The target is a DUF1285 domain-containing protein from Gammaproteobacteria.

Target sequence: MSLEQMLRALEQTDRAPTERWDPPYCGEIPLVIKANGDWFYQGSLIKRQKLVKLFASVLSRENDDYFLITPAEKVKIQVEDAPFVITQWHWQEGAKPAVMILTSNIGEQVPLAKSHPLLLHHQVPYVDMGKGLLAKVHRNVLYQWAEFAEAEFQFGVTQYLISSAGEKFVIGSDNMSC

Starting binder sequence: QESPYEKMKKRLEELKKKNPKLNFLVEALIEVVEDDEEDFDEDDEEDFEIFLSFLEKAAEKLEKQ

In silico complex, binder last:
Amino acid sequence: MSLEQMLRALEQTDRAPTERWDPPYCGEIPLVIKANGDWFYQGSLIKRQKLVKLFASVLSRENDDYFLITPAEKVKIQVEDAPFVITQWHWQEGAKPAVMILTSNIGEQVPLAKSHPLLLHHQVPYVDMGKGLLAKVHRNVLYQWAEFAEAEFQFGVTQYLISSAGEKFVIGSDNMSC
Amino acid sequence: QESPYEKMKKRLEELKKKNPKLNFLVEALIEVVEDDEEDFDEDDEEDFEIFLSFLEKAAEKLEKQ
Repeated sequence: MSLEQMLRALEQTDRAPTERWDPPYCGEIPLVIKANGDWFYQGSLIKRQKLVKLFASVLSRENDDYFLITPAEKVKIQVEDAPFVITQWHWQEGAKPAVMILTSNIGEQVPLAKSHPLLLHHQVPYVDMGKGLLAKVHRNVLYQWAEFAEAEFQFGVTQYLISSAGEKFVIGSDNMSC
Repeated sequence: QESPYEKMKKRLEELKKKNPKLNFLVEALIEVVEDDEEDFDEDDEEDFEIFLSFLEKAAEKLEKQ
């Protein structure tokens, strides 16, 4: 099994084929994804994770805007920071090279790899969960990674990196001078 | 007296009849509701109402096209 085939097999996401639909824009609804990953409708928390997963399955991003998309309509929602949060991680057993599996607050899993890269935005690490839908790395996860991250000093900056799927990802730096 | 589960199932089955384009999503929602049959209460009904209202509005727009 190739690395690419293994990485595809390790992905556990449940997404509707929203790219196949081109419905009319039908306005905004009072649905907000909070920075901590909680979903609120008209100020009330949506308590059921299974229902949150269903909403997430029709979530789409266009530039910095977020929508729920059905074959009949597209509605805009609000997202405070990123729609997801990485809350857990583990090493895939027997993978060579080593592959880190990331778990989101809604229970989806992706391998940390080129296909789901870790990216810094304003020195905060995010993971692309697919099609530009980002998951913010929870500070507890970042602290755990920091315990084994490798430091590299280049151009006046110390960068901290972790490796997965044969790639290195920067999780932070000590110096942000311009 | 209809349970919250029975009320929700009834609305979903009616929505399924109205609009084939939405059946993919309606069937997914039915599956979630059926997985929770034994634990489905009034708090659950409120949470599912949000997604169901979204789908019902979509069905209304499809009928007018």

Every structure and binding effect described here was predicted by computer, and none was measured.

## Trial 1: K57S

The first reference was the starting design, whose K57, in helix 3, grazed the target's E73. With K57S, the prediction stayed about level. Serine formed a hydrogen bond to E73, but this brought no clear advantage, and the mutation was not kept.

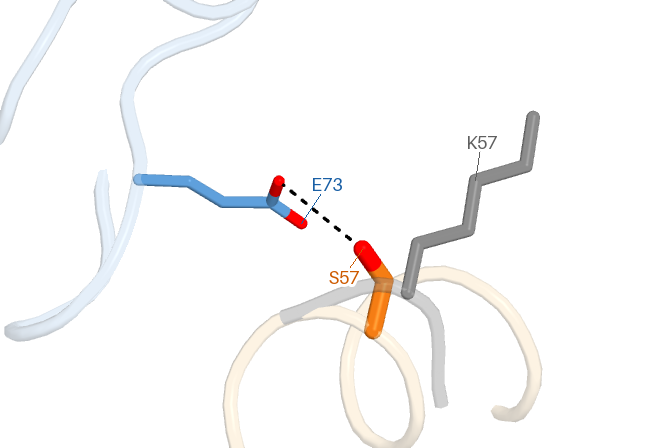
K57S beside the target's E73, with the old side chain in gray, the new one in orange and the target in blue. Dashes in these pictures mark polar contacts in a single prediction; the description keeps to bonds found in a majority of the models.

## Trial 2: K21A and F54Q

In the binder's helix 2, K21 brushed the target's P71, while F54 in helix 3 rested against the target's L68, T70, E73 and V75. The variant with K21A and F54Q came out far behind in the prediction and could not be placed reliably on the target. Polar glutamine may have suited the greasy L68 and V75 poorly, though K21A could also have contributed.

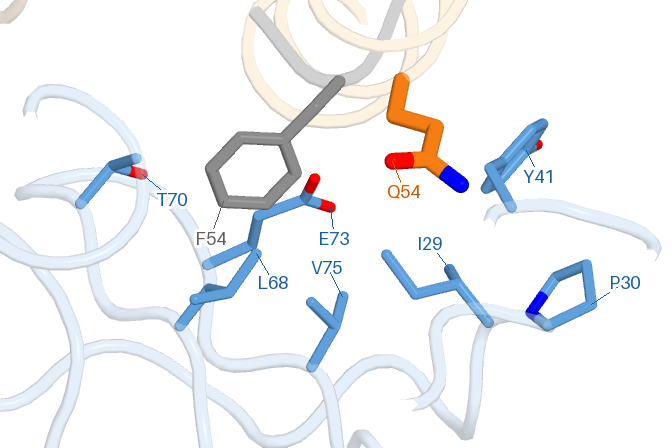
F54Q, overlaid on the reference pose, with target residues including L68, T70, E73 and V75.

## Trial 3: F54S and L62V

F54S replaced the same ring, and L62V shortened a helix 3 leucine that touched the target's A72. Together they came out behind in the prediction, again without a dependable pose. Both removed hydrophobic bulk, a plausible cost that could not be divided between them.

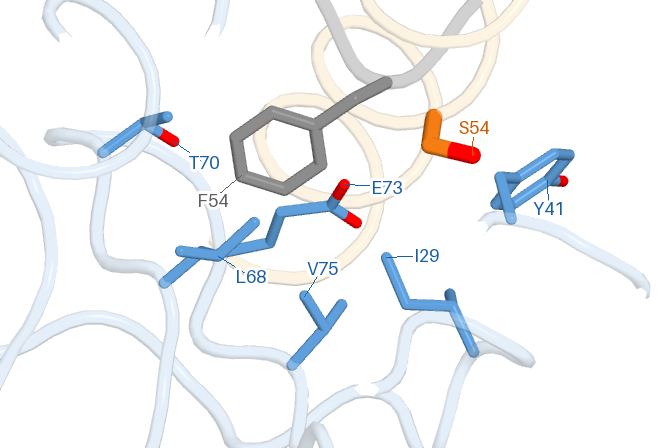
F54S, overlaid on the reference pose, near the target's I29, Y41, L68, T70, E73 and V75.

## Trial 4: F48Q

The binder's F48, in helix 3, lay against the target's L51. F48Q made little difference to the prediction and was not retained. Glutamine only skimmed L51, while the binder's K21 settled against the target's P71. The ring appeared dispensable in this design.

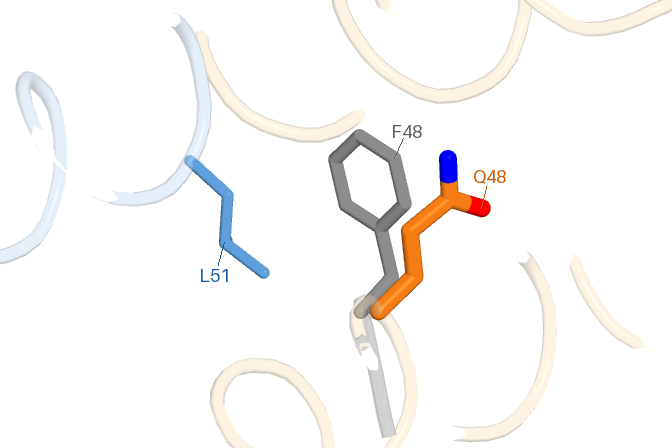
F48Q next to the target's L51.

## Trial 5: D36F and F54L

D36, in the binder's helix 2, formed a salt bridge with the target's R48, and F54 still covered the patch around the target's L68 and V75. Combining D36F with F54L put the design ahead in the prediction, and it became the reference.

F36 lay against the target's R48 and K50, whose long carbon stems can support an aromatic ring. The binder's L54 made light contact with the target's F55, L68, E73 and V75, keeping that position hydrophobic with less bulk. Either mutation, or both, could have supplied the gain.

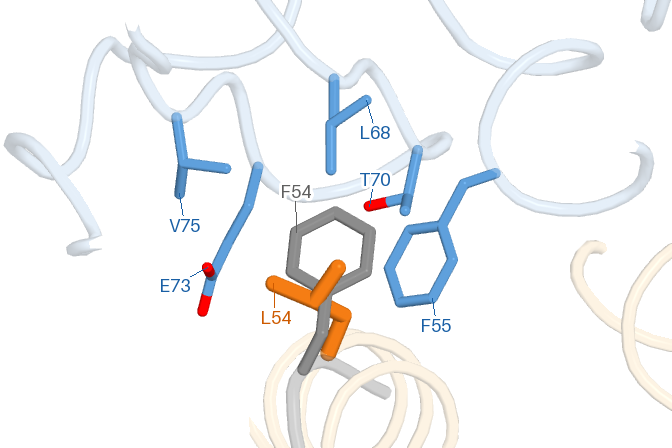
F54L among the target's F55, L68, T70, E73 and V75.

## Trial 6: V32L and D44A

The binder's V32, in helix 2, touched the target's K50, and D44, in helix 3, was salt-bridged to the target's R48. V32L with D44A came out behind in the prediction.

Leucine reached beyond K50 to the target's L51 and L54, but alanine hardly met R48. The binder's F36 also left K50, and the backbone of its D39 lost a hydrogen bond to R48. These losses may have outweighed the wider hydrophobic contact.

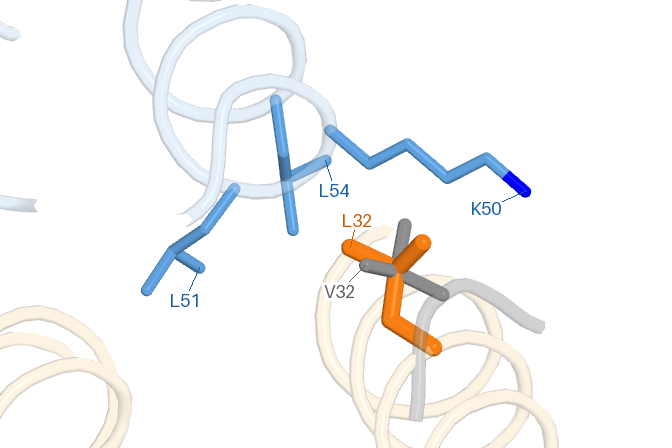
V32L beside the target's K50, L51 and L54.

## Trial 7: L25V and L62Y

L25, in the binder's helix 2, sat against the target's V58 and T70, and L62 against its A72. The prediction put the combination of L25V and L62Y far behind, with no trustworthy arrangement of the complex. Valine may have been too short or tyrosine too bulky, but neither was tested alone.

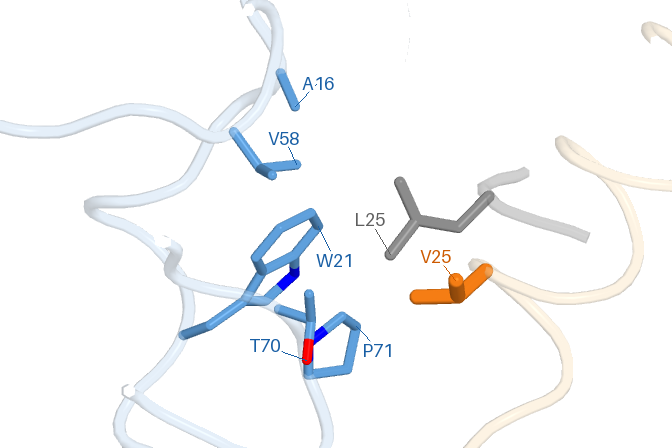
L25V with the target's A16, W21, V58, T70 and P71.

## Trial 8: D44T

D44T changed only the binder aspartate paired with the target's R48. It came out behind in the prediction.

Threonine hydrogen-bonded to R48, the binder's D41 and D47 gained polar links to that residue, and the binder's A58 met the target's E73. However, D39 lost its backbone hydrogen bond. A neutral hydroxyl was probably an incomplete substitute for the negative charge.

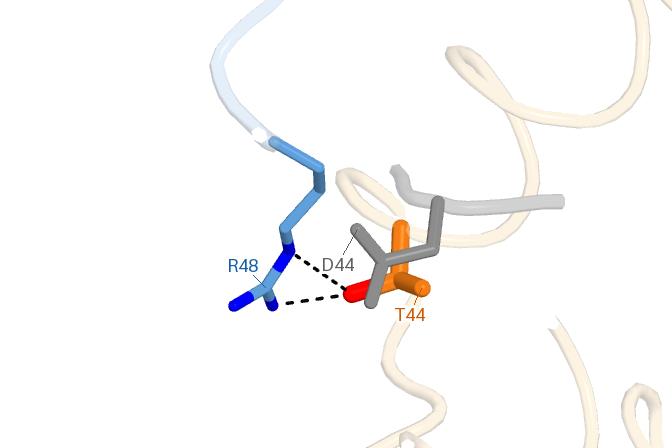
D44T beside the target's R48.

## Trial 9: K21H

K21H replaced the binder lysine that lightly touched the target's P71. In the prediction, this variant fell behind.

Histidine found no lasting partner. The binder's D41 gained a salt bridge to the target's K47, but its L25 and L62 lost the target's T70 and A72, respectively. This suggested a loosening along the target's T70 to A72 stretch.

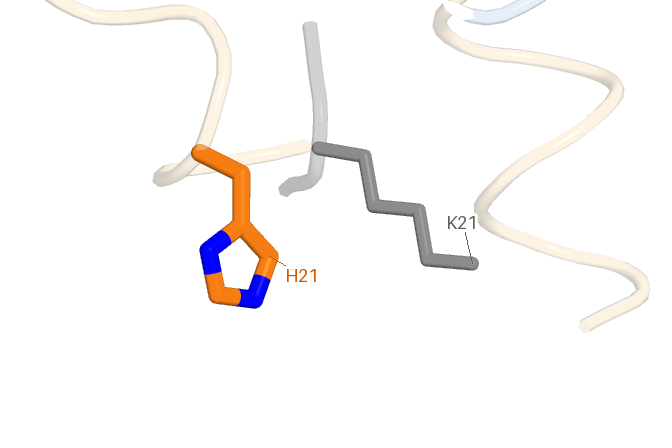
K21H, with no target residue near enough to be drawn.

## Trial 10: L22V

The neighboring binder residue, L22, leaned on the target's P71. Shortening it with L22V left the design behind in the prediction. Valine kept no consistent contact with the target, so leucine's extra reach was probably needed to meet the proline ring.

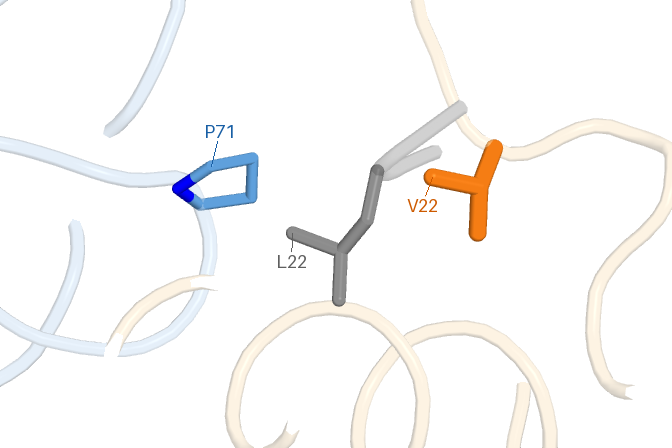
L22V near the target's P71.

## Trial 11: D35E and D39N

D35, in the binder's helix 2, formed a salt bridge with the target's K50, and D39, in the following loop, bonded to the target's R48 through its backbone. D35E and D39N together came out behind in the prediction.

Glutamate kept the bridge and lay along K50, but F36 lost its own contact there, and N39 only grazed R48. Glutamate may have displaced the ring, or the loop may have suffered from losing a charge.

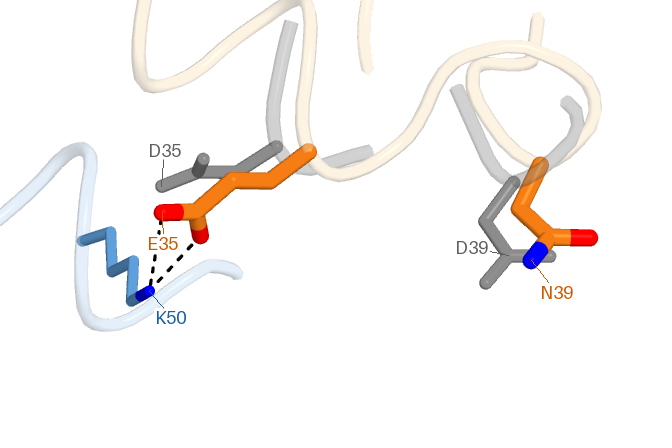
D35E and D39N, with the target's K50.

## Trial 12: D39Q

D39Q altered the same binder loop residue, whose backbone bonded to the target's R48. The prediction placed it behind the reference.

The backbone bond survived, yet the binder's F36 lost the target's K50 and its L25 lost the target's T70. Since both amides tried here accompanied a decline, aspartate's charge may have helped position the loop beside this basic surface.

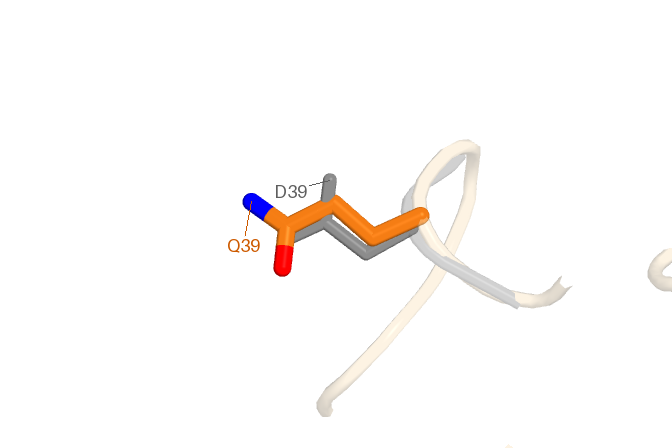
D39Q, with no target residue close enough to appear.

## Trial 13: D44M

D44M put a long, uncharged side chain in place of the binder's salt bridge partner for the target's R48. This design came out behind in the prediction.

Methionine still lay against R48 but could not pair with its charge. The D39 backbone bond disappeared, as did the contact between the binder's L25 and the target's T70. As with threonine, touching the arginine apparently did not make up for the lost acid.

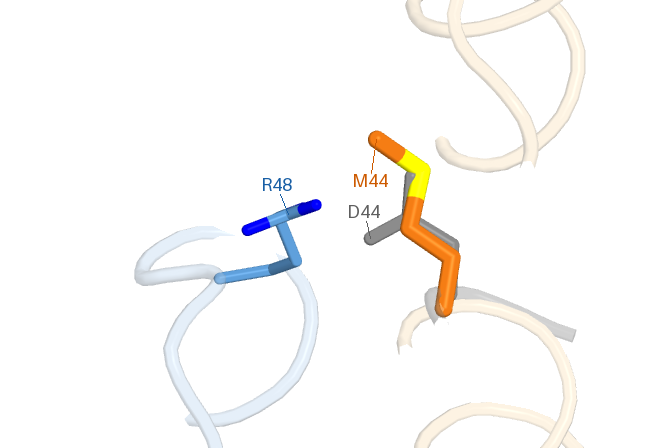
D44M next to the target's R48.

## Trial 14: K57S

K57S was tried in the reference carrying F36 and L54, where the binder's K57 rested against the target's E73. It came out far ahead in the prediction and became the new reference.

Serine hydrogen-bonded to E73, just as in trial 1, so that bond alone did not explain the different result. The smaller leucine at position 54, one helical turn away, may have let the helix sit better once the lysine was gone. Whatever the cause, the mutation's value depended on the rest of the binder.

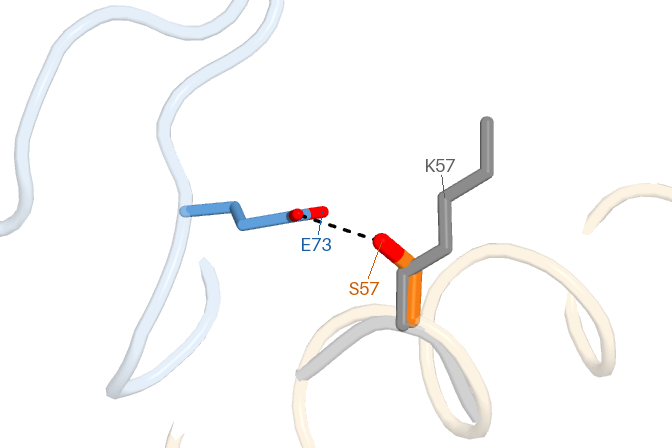
K57S beside the target's E73.

## Trial 15: D44A and D47E

The binder's D44 still paired with the target's R48, while D47, also in helix 3, touched the target's I46. With D44A and D47E, the design moved ahead in the prediction, and both mutations were carried forward.

E47 lay against the target's I46 and K47, hydrogen-bonded to the backbone of K47 and R48, and formed a salt bridge with R48. A44 stayed in contact with R48, and the binder's D41 and D43 gained bridges to it, although the D39 backbone bond was lost. Earlier replacements of D44 had all lacked this longer acid, which plausibly took over its role. Neither mutation was tested alone.

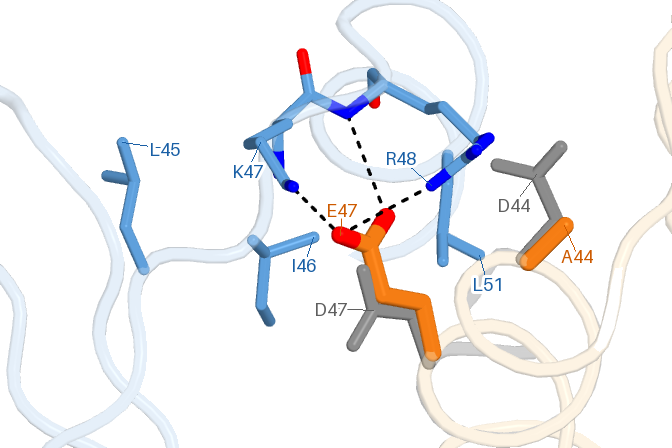
D47E and D44A along the target's L45, I46, K47, R48 and L51.

## Trial 16: L54K and K61S

The binder's L54 lightly touched the target's I29, F55, L68, E73 and V75. Further along helix 3, K61 met the target's A72 and formed a salt bridge with E73. L54K plus K61S came out far behind in the prediction, and the complex had no reliable pose. Placing a charge in a mostly hydrophobic patch and removing a salt bridge were both likely costs.

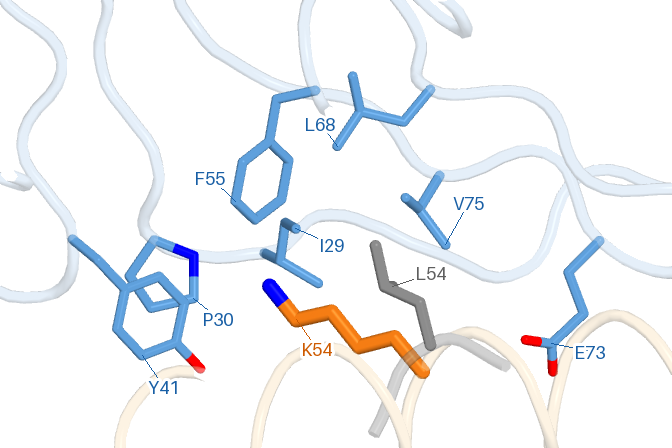
L54K, overlaid on the reference pose, with target residues including I29, F55, L68, E73 and V75.

## Trial 17: F36M and L54F

F36M replaced the binder ring lying on the target's R48 and K50, and L54F restored the original residue at the patch around the target's L68 and V75. The pair ended up far behind in the prediction.

M36 kept only R48, while F54 regained its original contacts and the binder's F51 met the target's L51. The binder's D35 no longer lay against K50, and D43 lost its bridges to the target's K47 and R48. The decline supported the choices of trial 5, again without separating them.

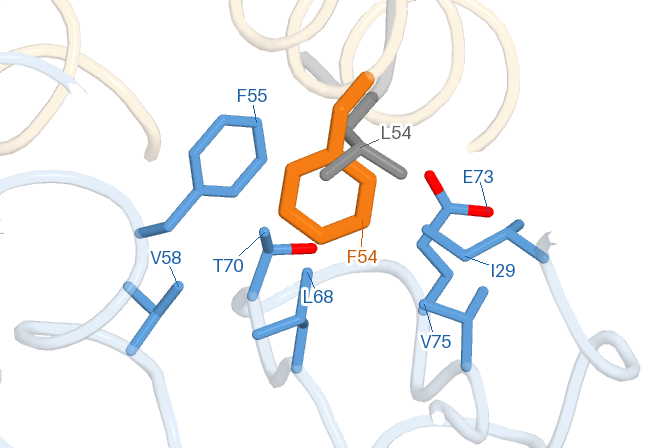
L54F among the target's I29, F55, V58, L68, T70, E73 and V75.

## What the predictions favored

The best design came from trial 15 and carried D36F, D44A, D47E, F54L and K57S. It came out far ahead of the start in the prediction, with a confidently modelled interface.

Final binder sequence: QESPYEKMKKRLEELKKKNPKLNFLVEALIEVVEDFEEDFDEDAEEEFEIFLSLLESAAEKLEKQ

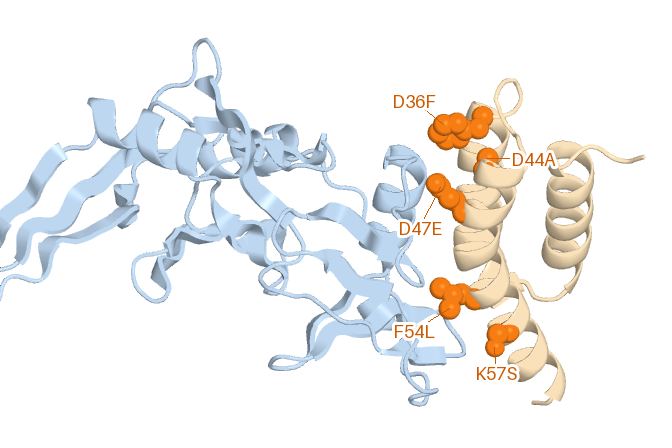
The final complex, with the target in pale blue, the binder in pale orange and the side chains that differ from the start as orange spheres.

The predictions favored a hydrophobic center. The binder's L25, L29, I50 and F51 covered the surface around the target's I46, L54, F55 and V58, though of these only L25 was varied. Binder position 54 did best as leucine alongside F36, and every variant with a polar or charged residue there fell behind, always with a second mutation present.

At the target's basic K47, R48 and K50, the favored binder combined an aromatic ring at 36 with acids at 35, 39, 41, 43 and 47. Removing the acid at 44 was favorable only in the company of E47.

Along the target's P71 to E73, the preferred binder residues were lysine at 21, leucine at 22 and, once F36 and L54 were in place, serine at 57. K61 and L62 were replaced only in paired mutations, all of which fell behind. Overall, the predictions argued against shortening the leucines facing the target's T70 to A72, putting polar side chains into the hydrophobic center, and taking negative charge away from the target's R48 without replacing it.